# Nanobody changes at the surface of a Stenotrophomonas HNH domain protein

The target was an HNH domain-containing protein from Stenotrophomonas, possibly a single domain of it. The binding site spanned helices and loops, with both hydrophobic and charged side chains.

Target sequence: MSTKTLKTLRTHSFHAQQGRCYYCSSPMWLCSPDELGLRPRSAALFRCTAEHLLARQDGGKDVADNVVAACHLCNLRRHKRPTPAPSPDAYRVRVQQRMAKGTWRPALSKVAAHKGFHALS

Starting nanobody (VHH, 125 residues): DVQLVESGGGLVQPGGSLRLSCAASGRTFSILIMGWFRQAPGKAREFVVAINWMGETYDAVSLEGRFTISRDNAKNTVYLQINSLRPEDTAVYYCASVTRPDSSSVRSEERYDYWGQGTLVTVSS

Predicted complex (target, then binder):
Amino acid sequence: MSTKTLKTLRTHSFHAQQGRCYYCSSPMWLCSPDELGLRPRSAALFRCTAEHLLARQDGGKDVADNVVAACHLCNLRRHKRPTPAPSPDAYRVRVQQRMAKGTWRPALSKVAAHKGFHALS
Amino acid sequence: DVQLVESGGGLVQPGGSLRLSCAASGRTFSILIMGWFRQAPGKAREFVVAINWMGETYDAVSLEGRFTISRDNAKNTVYLQINSLRPEDTAVYYCASVTRPDSSSVRSEERYDYWGQGTLVTVSS
């Protein structure tokens, strides 16, 4: 298993998802926050990560069917507890419900987070 | 696709102010960044200022903060406020948008995938 393979799968998923998080649909940056015009303070939670739908420790493989692109926030929160992560489908529903209510992403820029130029959905 | 229409250009005196508008239509839900560029006669087009979907703004260091971008989300419109106008600010001002993922900087014109037709600002004595 190589880091190059996982990075390739992440990058492939990023482009297949048009640069949007698998769970919350927020824009993600791949190489640099400058891709999204983000200041460093705002940038960390929008970073694109490789998300294993079935965790590697539970037998998940580094294959296209098991790797999606997710923003750092969604990846971090899905794996926050030592108990098994919620299923991808249940988690996605929860995230999207909270995104619709405006209660998922931290209020780093509340005026800007009010959808900017359009809804992020 | 996204369509961008600039307005508000015209003739102004040195020291004056002007506000340009850029109205976006079409697939506006895909817009990540709106920016302003300008092109003086015989010169390359240069970055002026941009605003991202979160409201963070970025300006050209060389323009000394005389150019301010703001937005009205309800109208899908961004504004460029130009203060303390100088003859060197004479240019066609272009609105541009970023909708696609790319590794290029927001200050690079290659990053922007949709462009307006421009509005002329003339600053004369």
């Amino acid at each position: 298993m190589s880091t190059k393979t996982l990075k390739t799968l992440r990058t492939h998923s990023f482009h297949a998802q048009q640069g949007r998080c698998y769970y919350c649909s927020s824009p993600m940056w791949l190489c640099s926050p400058d891709e999204l015009g983000l200041r460093p303070r705002s940038a960390a939670l929008f970073r694109c990560t490789a998300e294993h739908l079935l965790a590697r420790q539970d037998g998940g493989k580094d294959v296209a069917d098991n790797v999606v692109a997710a923003c750092h926030l969604c990846n971090l929160r899905r794996h926050k507890r030592p108990t098994p992560a919620p299923s991808p489908d249940a988690y996605r529903v929860r995230v999207q419900q909270r995104m619709a209510k405006g209660t998922w992403r931290p209020a780093l820029s509340k005026v800007a987070a009010h959808k900017g130029f359009h809804a992020l959905s | 696709d996204v369509q961008l229409v600039e307005s508000g250009g015209g003739l102004v005196q040195p020291g004056g102010s002007l506000r340009l508008s850029c109205a976006a239509s079409g697939r506006t839900f895909s817009i990540l960044i709106m920016g302003w560029f300008r092109q003086a006669p015989g010169k390359a087009r240069e970055f002026v200022v941009a605003i991202n979907w979160m409201g963070e703004t970025y300006d050209a260091v060389s323009l000394e903060g005389r150019f301010t971008i703001s937005r009205d989300n309800a109208k899908n419109t961004v504004y460029l406020q130009i203060n303390s106008l100088r003859p060197e600010d004479t240019a066609v001002y272009y609105c541009a948008s970023v909708t696609r993922p790319d590794s290029s900087s927001v200050r690079s014109e290659e990053r922007y995938d949709y462009w307006g037709q421009g509005t002329l600002v003339t600053v004369s004595s």

Residues were numbered sequentially along each chain, without an antibody numbering scheme. All structures and outcomes, judged at the binding interface, were computed rather than measured. Each round changed the best design so far and was compared with it.

## CDR2 and CDR3 contacts

Round 1 combined W53E and Y58Q in CDR2. W53 had packed against target P27, L36, L38, F46 and L120, while Y58 had rested on target R39 and hydrogen-bonded to the G37 and R39 backbone. The pair was predicted to destabilize the complex severely. No reliable pose emerged. Placing a charge on a hydrophobic patch and removing the tyrosine ring could each have contributed.

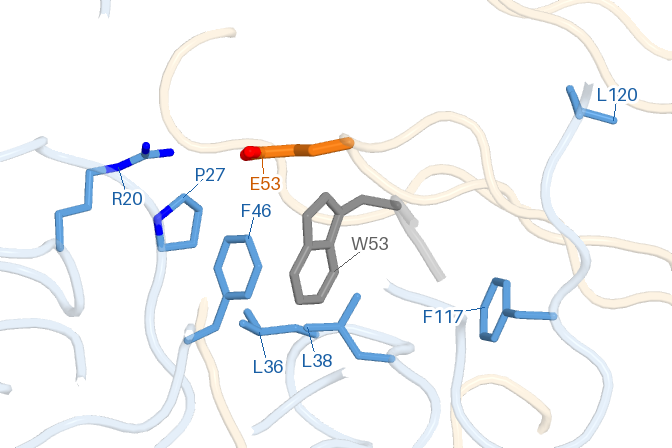
W53E near target P27, L36, L38 and F46, with the old side chain gray, the new one orange and target residues blue. The close-ups each come from a single predicted structure, whose polar contacts are dashed; the description keeps to bonds found in a majority of the models.

Round 2 introduced S104R and V106D in CDR3, where S104 had grazed target D34 and E35, and V106 had packed on target G37. Computed binding went down. The variant could not be placed with confidence; a new carboxylate near those acidic residues may have offset any attraction from the arginine.

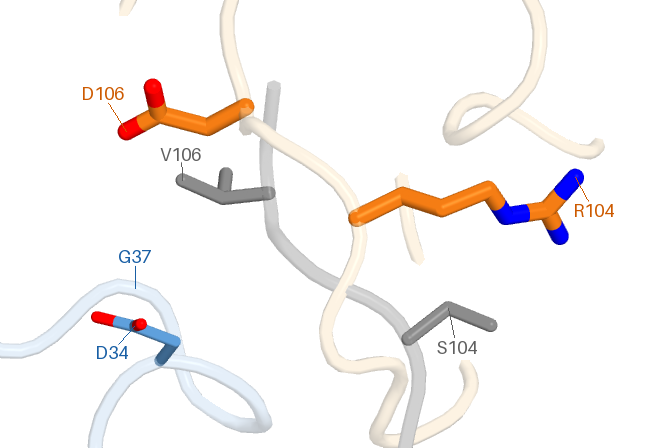
S104R and V106D beside target D34 and G37.

Round 3 tested P101R and R111E. P101 had sat against target F14, Q18 and G19, and R111 had hydrogen-bonded to the target's E35 backbone. The result was a large predicted loss, with no dependable pose. Glutamate cannot replace arginine as a hydrogen-bond donor, and a charge at 101 may have suited F14 poorly.

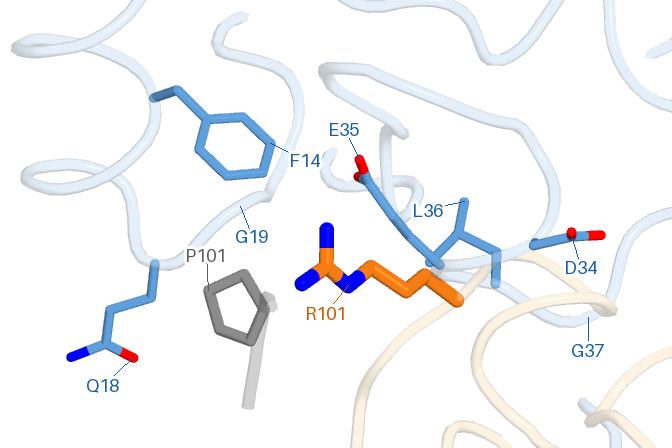
P101R overlaid on the earlier design's pose, near target F14, Q18 and G19.

Round 4 replaced the same proline through P101F and added S103G, at a serine that had only brushed target E35. These changes were predicted to strengthen binding and were carried forward. F101 packed on target F14, H15, L30 and E35, while G103 stayed marginal. Binder E56 gained target L38 and V106 gained target L36, though W53 lost L38. The ring probably covered more nonpolar surface, but its effect was not separated from the glycine's.

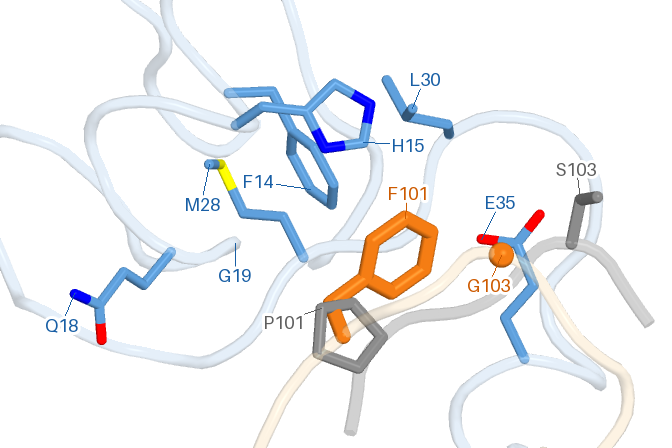
P101F and S103G with target F14, H15, L30 and E35.

## CDR2 and its neighbouring loops

In round 5, N52F replaced an asparagine hydrogen-bonded to the backbone of target L36 and G37, and F101N replaced the ring lying against target F14. Computed binding fell sharply, and the binding mode became uncertain. Either the missing hydrogen bonds at 52 or the reduced hydrophobic surface at 101 could have been responsible.

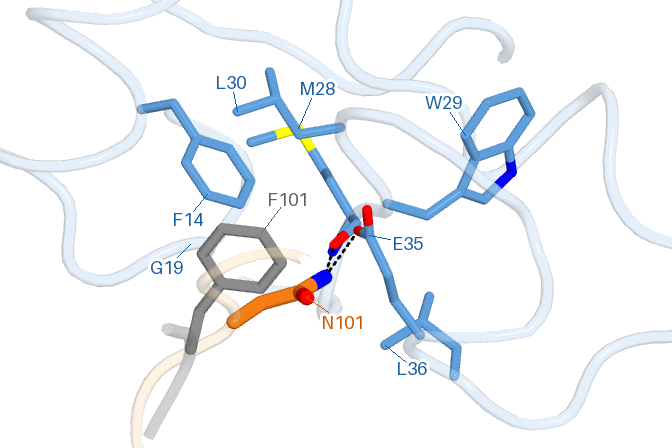
F101N near target F14, L30, E35 and L36.

Round 6 paired I33L in CDR1 with E56L. I33 had touched target L36; E56 had packed on target L38 and R39 and hydrogen-bonded to S42 and the R39 backbone. Together they were predicted to weaken binding greatly. No trustworthy pose was found. Leucine cannot make glutamate's side-chain hydrogen bonds, although the altered branching at 33 may also have mattered.

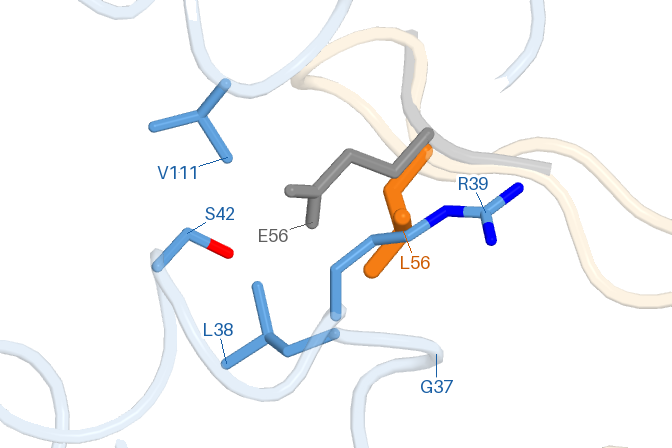
E56L overlaid on the earlier design's pose, beside target L38, R39 and S42.

Round 7 made W53F alone, at a tryptophan then contacting target P27, L36 and F46. It gave a predicted loss. In a shifted pose, F53 touched target P27, L38, F46 and R105. Binder N52 and M54 gained target L38, and E56 traded it for L108. Target L36, however, lost its contacts with binder positions 33, 52 and 53, which may explain the cost in this background.

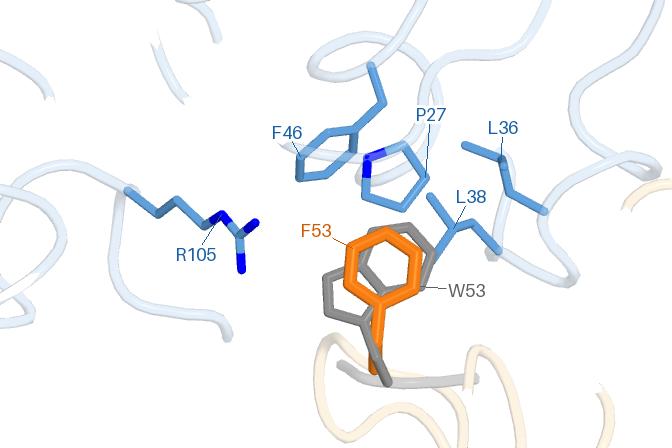
W53F among target P27, L36, L38, F46 and R105.

Round 8 combined M54W and E56G. M54 had packed on target F46 and L108, and E56 had bonded to target R39 and S42. The complex was predicted to be strongly destabilized and had no well-defined pose. Glycine removed the polar side chain at 56, and tryptophan may have been too bulky at 54; the two effects could not be distinguished.

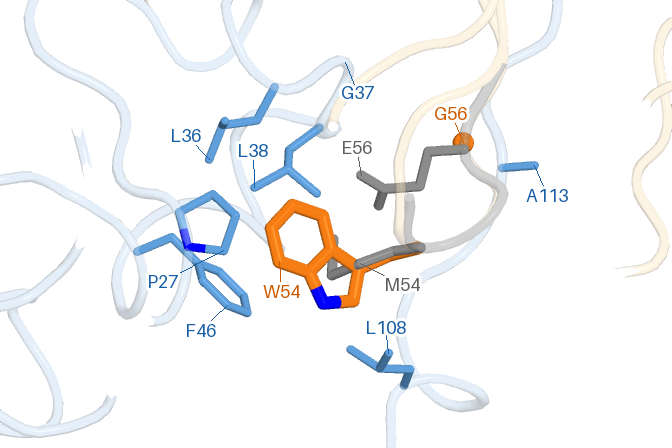
M54W and E56G near target L38, F46 and L108.

## CDR1 and CDR2 around the hydrophobic patch

Round 9 joined F29S with W53F. Binder F29 had made no consistent target contact, whereas W53 had touched target P27, L36 and F46. The combination was predicted to stabilize the complex and became the best design so far.

The pose shifted, and the S29 backbone hydrogen-bonded to target R20. F53 kept the tryptophan's partners and added target L38. Binder L32 reached target L36, M54 reached L38, and Y58 bonded to the G37 backbone, while the I33 and N52 contacts with L36 and the E56 contact with L38 disappeared. Since W53F alone had been unfavorable, F29S made the difference, perhaps by letting CDR1 settle closer to the target.

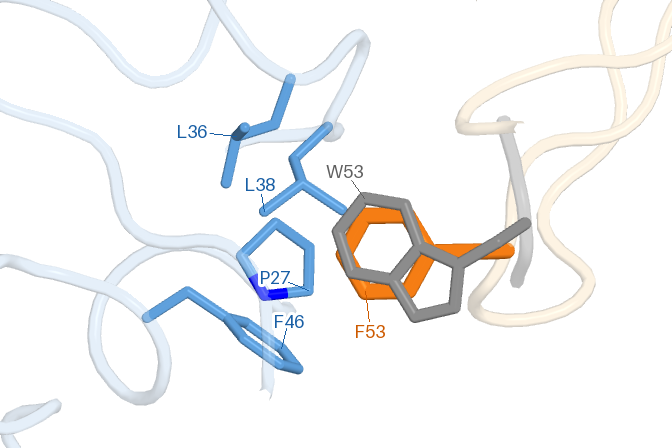
W53F with target P27, L36, L38 and F46.

Round 10 tested Y58E, at a tyrosine that had packed on target R39 and bonded to the G37 backbone. Computed binding decreased. E58 made no lasting contact, and the pose moved, reversing the contact changes seen at binder positions 29, 32, 33, 52, 54 and 56 in round 9. A negative charge apparently could not substitute for a ring lying along the arginine.

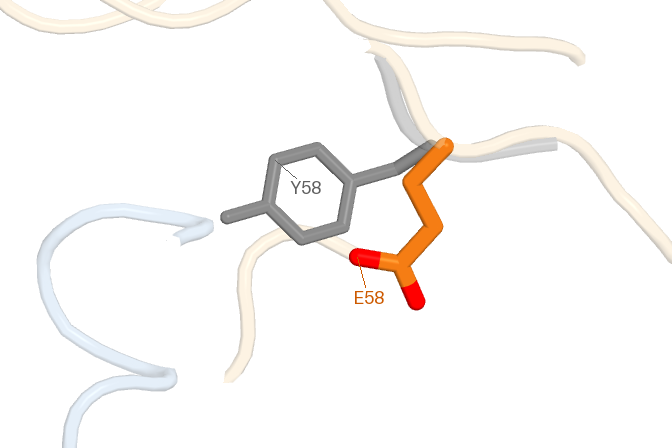
Y58E, with the old binder overlaid on the new pose and no target residue near enough to draw.

Round 11 introduced I33R and M54G. I33 had only skimmed target L36 and G37, while M54 had packed on target L38 and F46. A large predicted loss followed, without a credible pose. Glycine probably left the hydrophobic patch uncovered, and arginine may have fitted poorly beside L36.

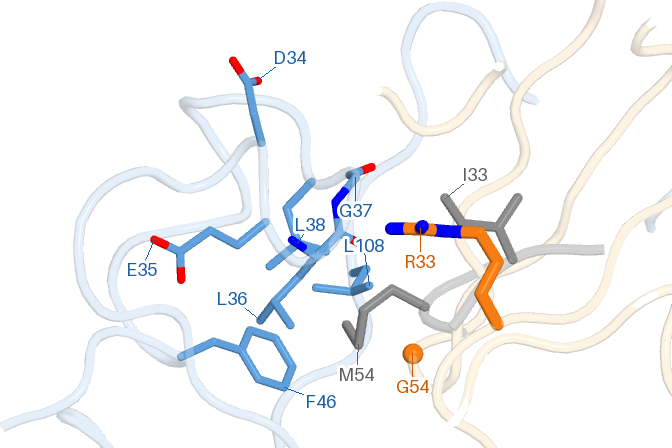
I33R and M54G near target L36, G37, L38 and F46.

Round 12 combined L32H, at a leucine touching target P27 and L36, with M54V, at the methionine on target L38 and F46. This pair was predicted to weaken binding substantially. The pose shifted: H32 retained only L36, V54 touched L38, F46 and L108, and binder F101 lost target P27. Poorer coverage of P27 may have contributed, but the contacts did not fully explain a loss this large.

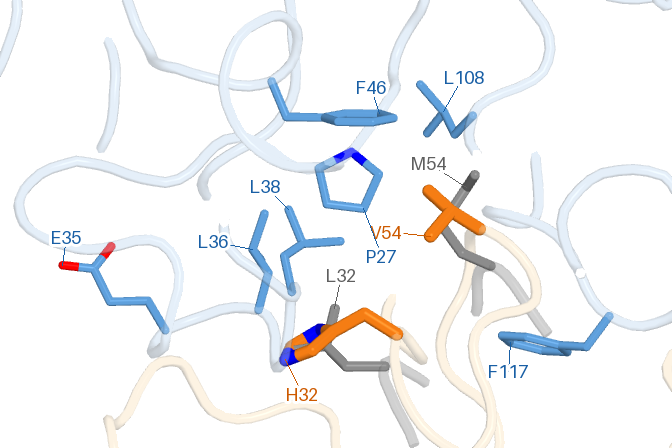
L32H and M54V with target P27, L36, L38, F46 and L108.

Round 13 made M54F alone, again replacing the methionine against target L38 and F46. It produced a predicted gain and was retained. With a shift in pose, F54 packed on target P27, L36, L38, F46, R105 and L108, and binder I33 regained L36. Neighbouring F53 gave up L36, L38 and F46. The new ring thus took over the patch, probably filling it better than methionine had.

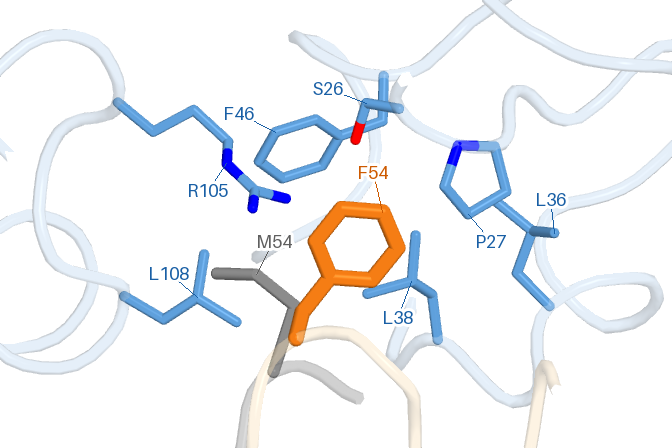
M54F among target P27, L36, L38, F46, R105 and L108.

## The CDR3 margin and the R39 edge

Round 14 tested D102S and D113N. Binder D102 had lain at the fringe of target D34 and E35, and D113 had no persistent contact. Computed binding was essentially unchanged, and the pair was not kept. The new residues were equally peripheral, which probably explained why removing the charges mattered little.

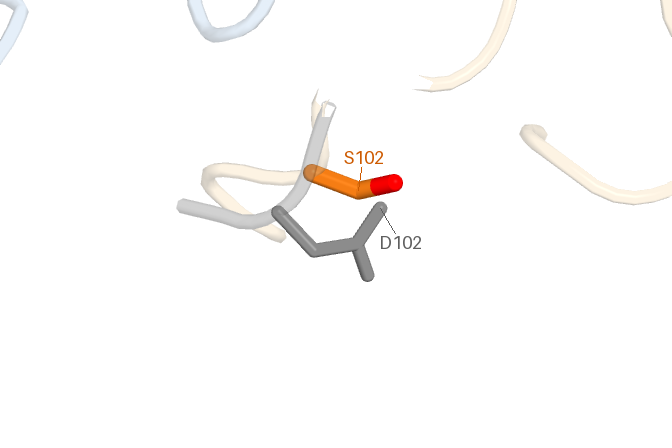
D102S, with no target residue close enough to be shown.

Round 15 made Y58D, where the tyrosine had packed on target G37 and R39 and hydrogen-bonded to the backbone of both. The change was predicted to destabilize the complex severely, leaving no reliable pose. As with glutamate, the likely cause was loss of the ring's packing and reach, which the shorter aspartate could not supply.

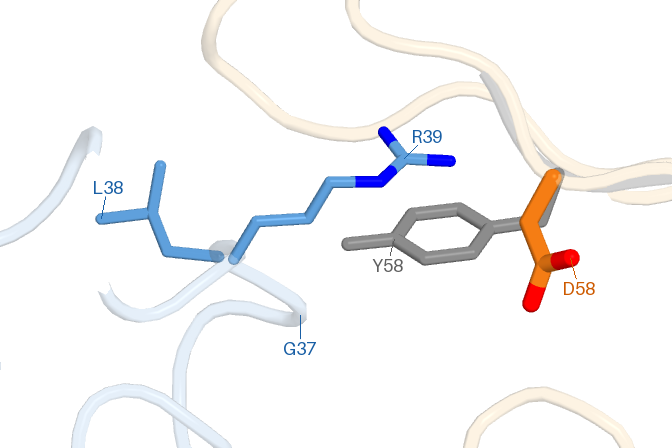
Y58D overlaid on the earlier design's pose, beside target G37, L38 and R39.

## The interface as a whole

The best design overall came from round 13 and carried F29S, W53F, M54F, P101F and S103G. Its interface was modelled with confidence, and it was predicted to bind much more strongly than the starting nanobody.

Final sequence: DVQLVESGGGLVQPGGSLRLSCAASGRTSSILIMGWFRQAPGKAREFVVAINFFGETYDAVSLEGRFTISRDNAKNTVYLQINSLRPEDTAVYYCASVTRFDGSSVRSEERYDYWGQGTLVTVSS

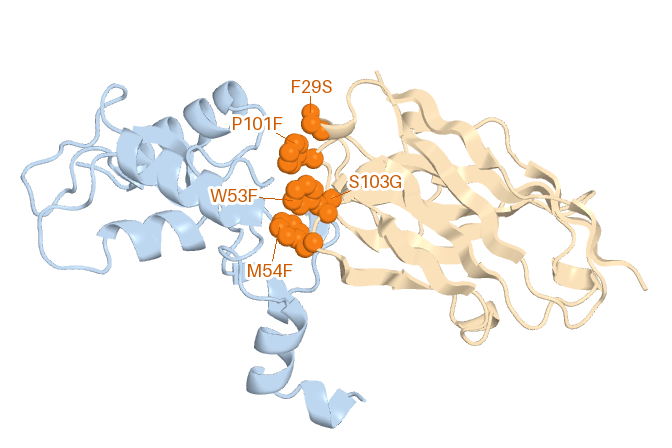
The final complex, with the target pale blue, the binder pale orange and side chains differing from the start as orange spheres.

The predictions favored hydrophobic coverage of the target patch around P27, L36, L38 and F46. Phenylalanine at binder position 54 provided most of it, supported by L32, I33 and F53, while F101 extended the packing toward target F14. A small residue at binder 29, its backbone bonded to target R20, was favored in the presence of F53.

Along the target's D34 to S42 stretch, the predictions favored keeping the binder's hydrogen-bonding residues: N52, E56, T57 (through its backbone), R111 and, most clearly, the aromatic Y58. Acidic replacements at 58 were unfavorable despite the nearby target R39. Charged or polar residues at binder 32, 33, 53, 101 and 106, glycine or valine at 54, and loss of the polar side chains at 52, 56 or 111 also appeared best avoided, although that evidence came only from paired changes.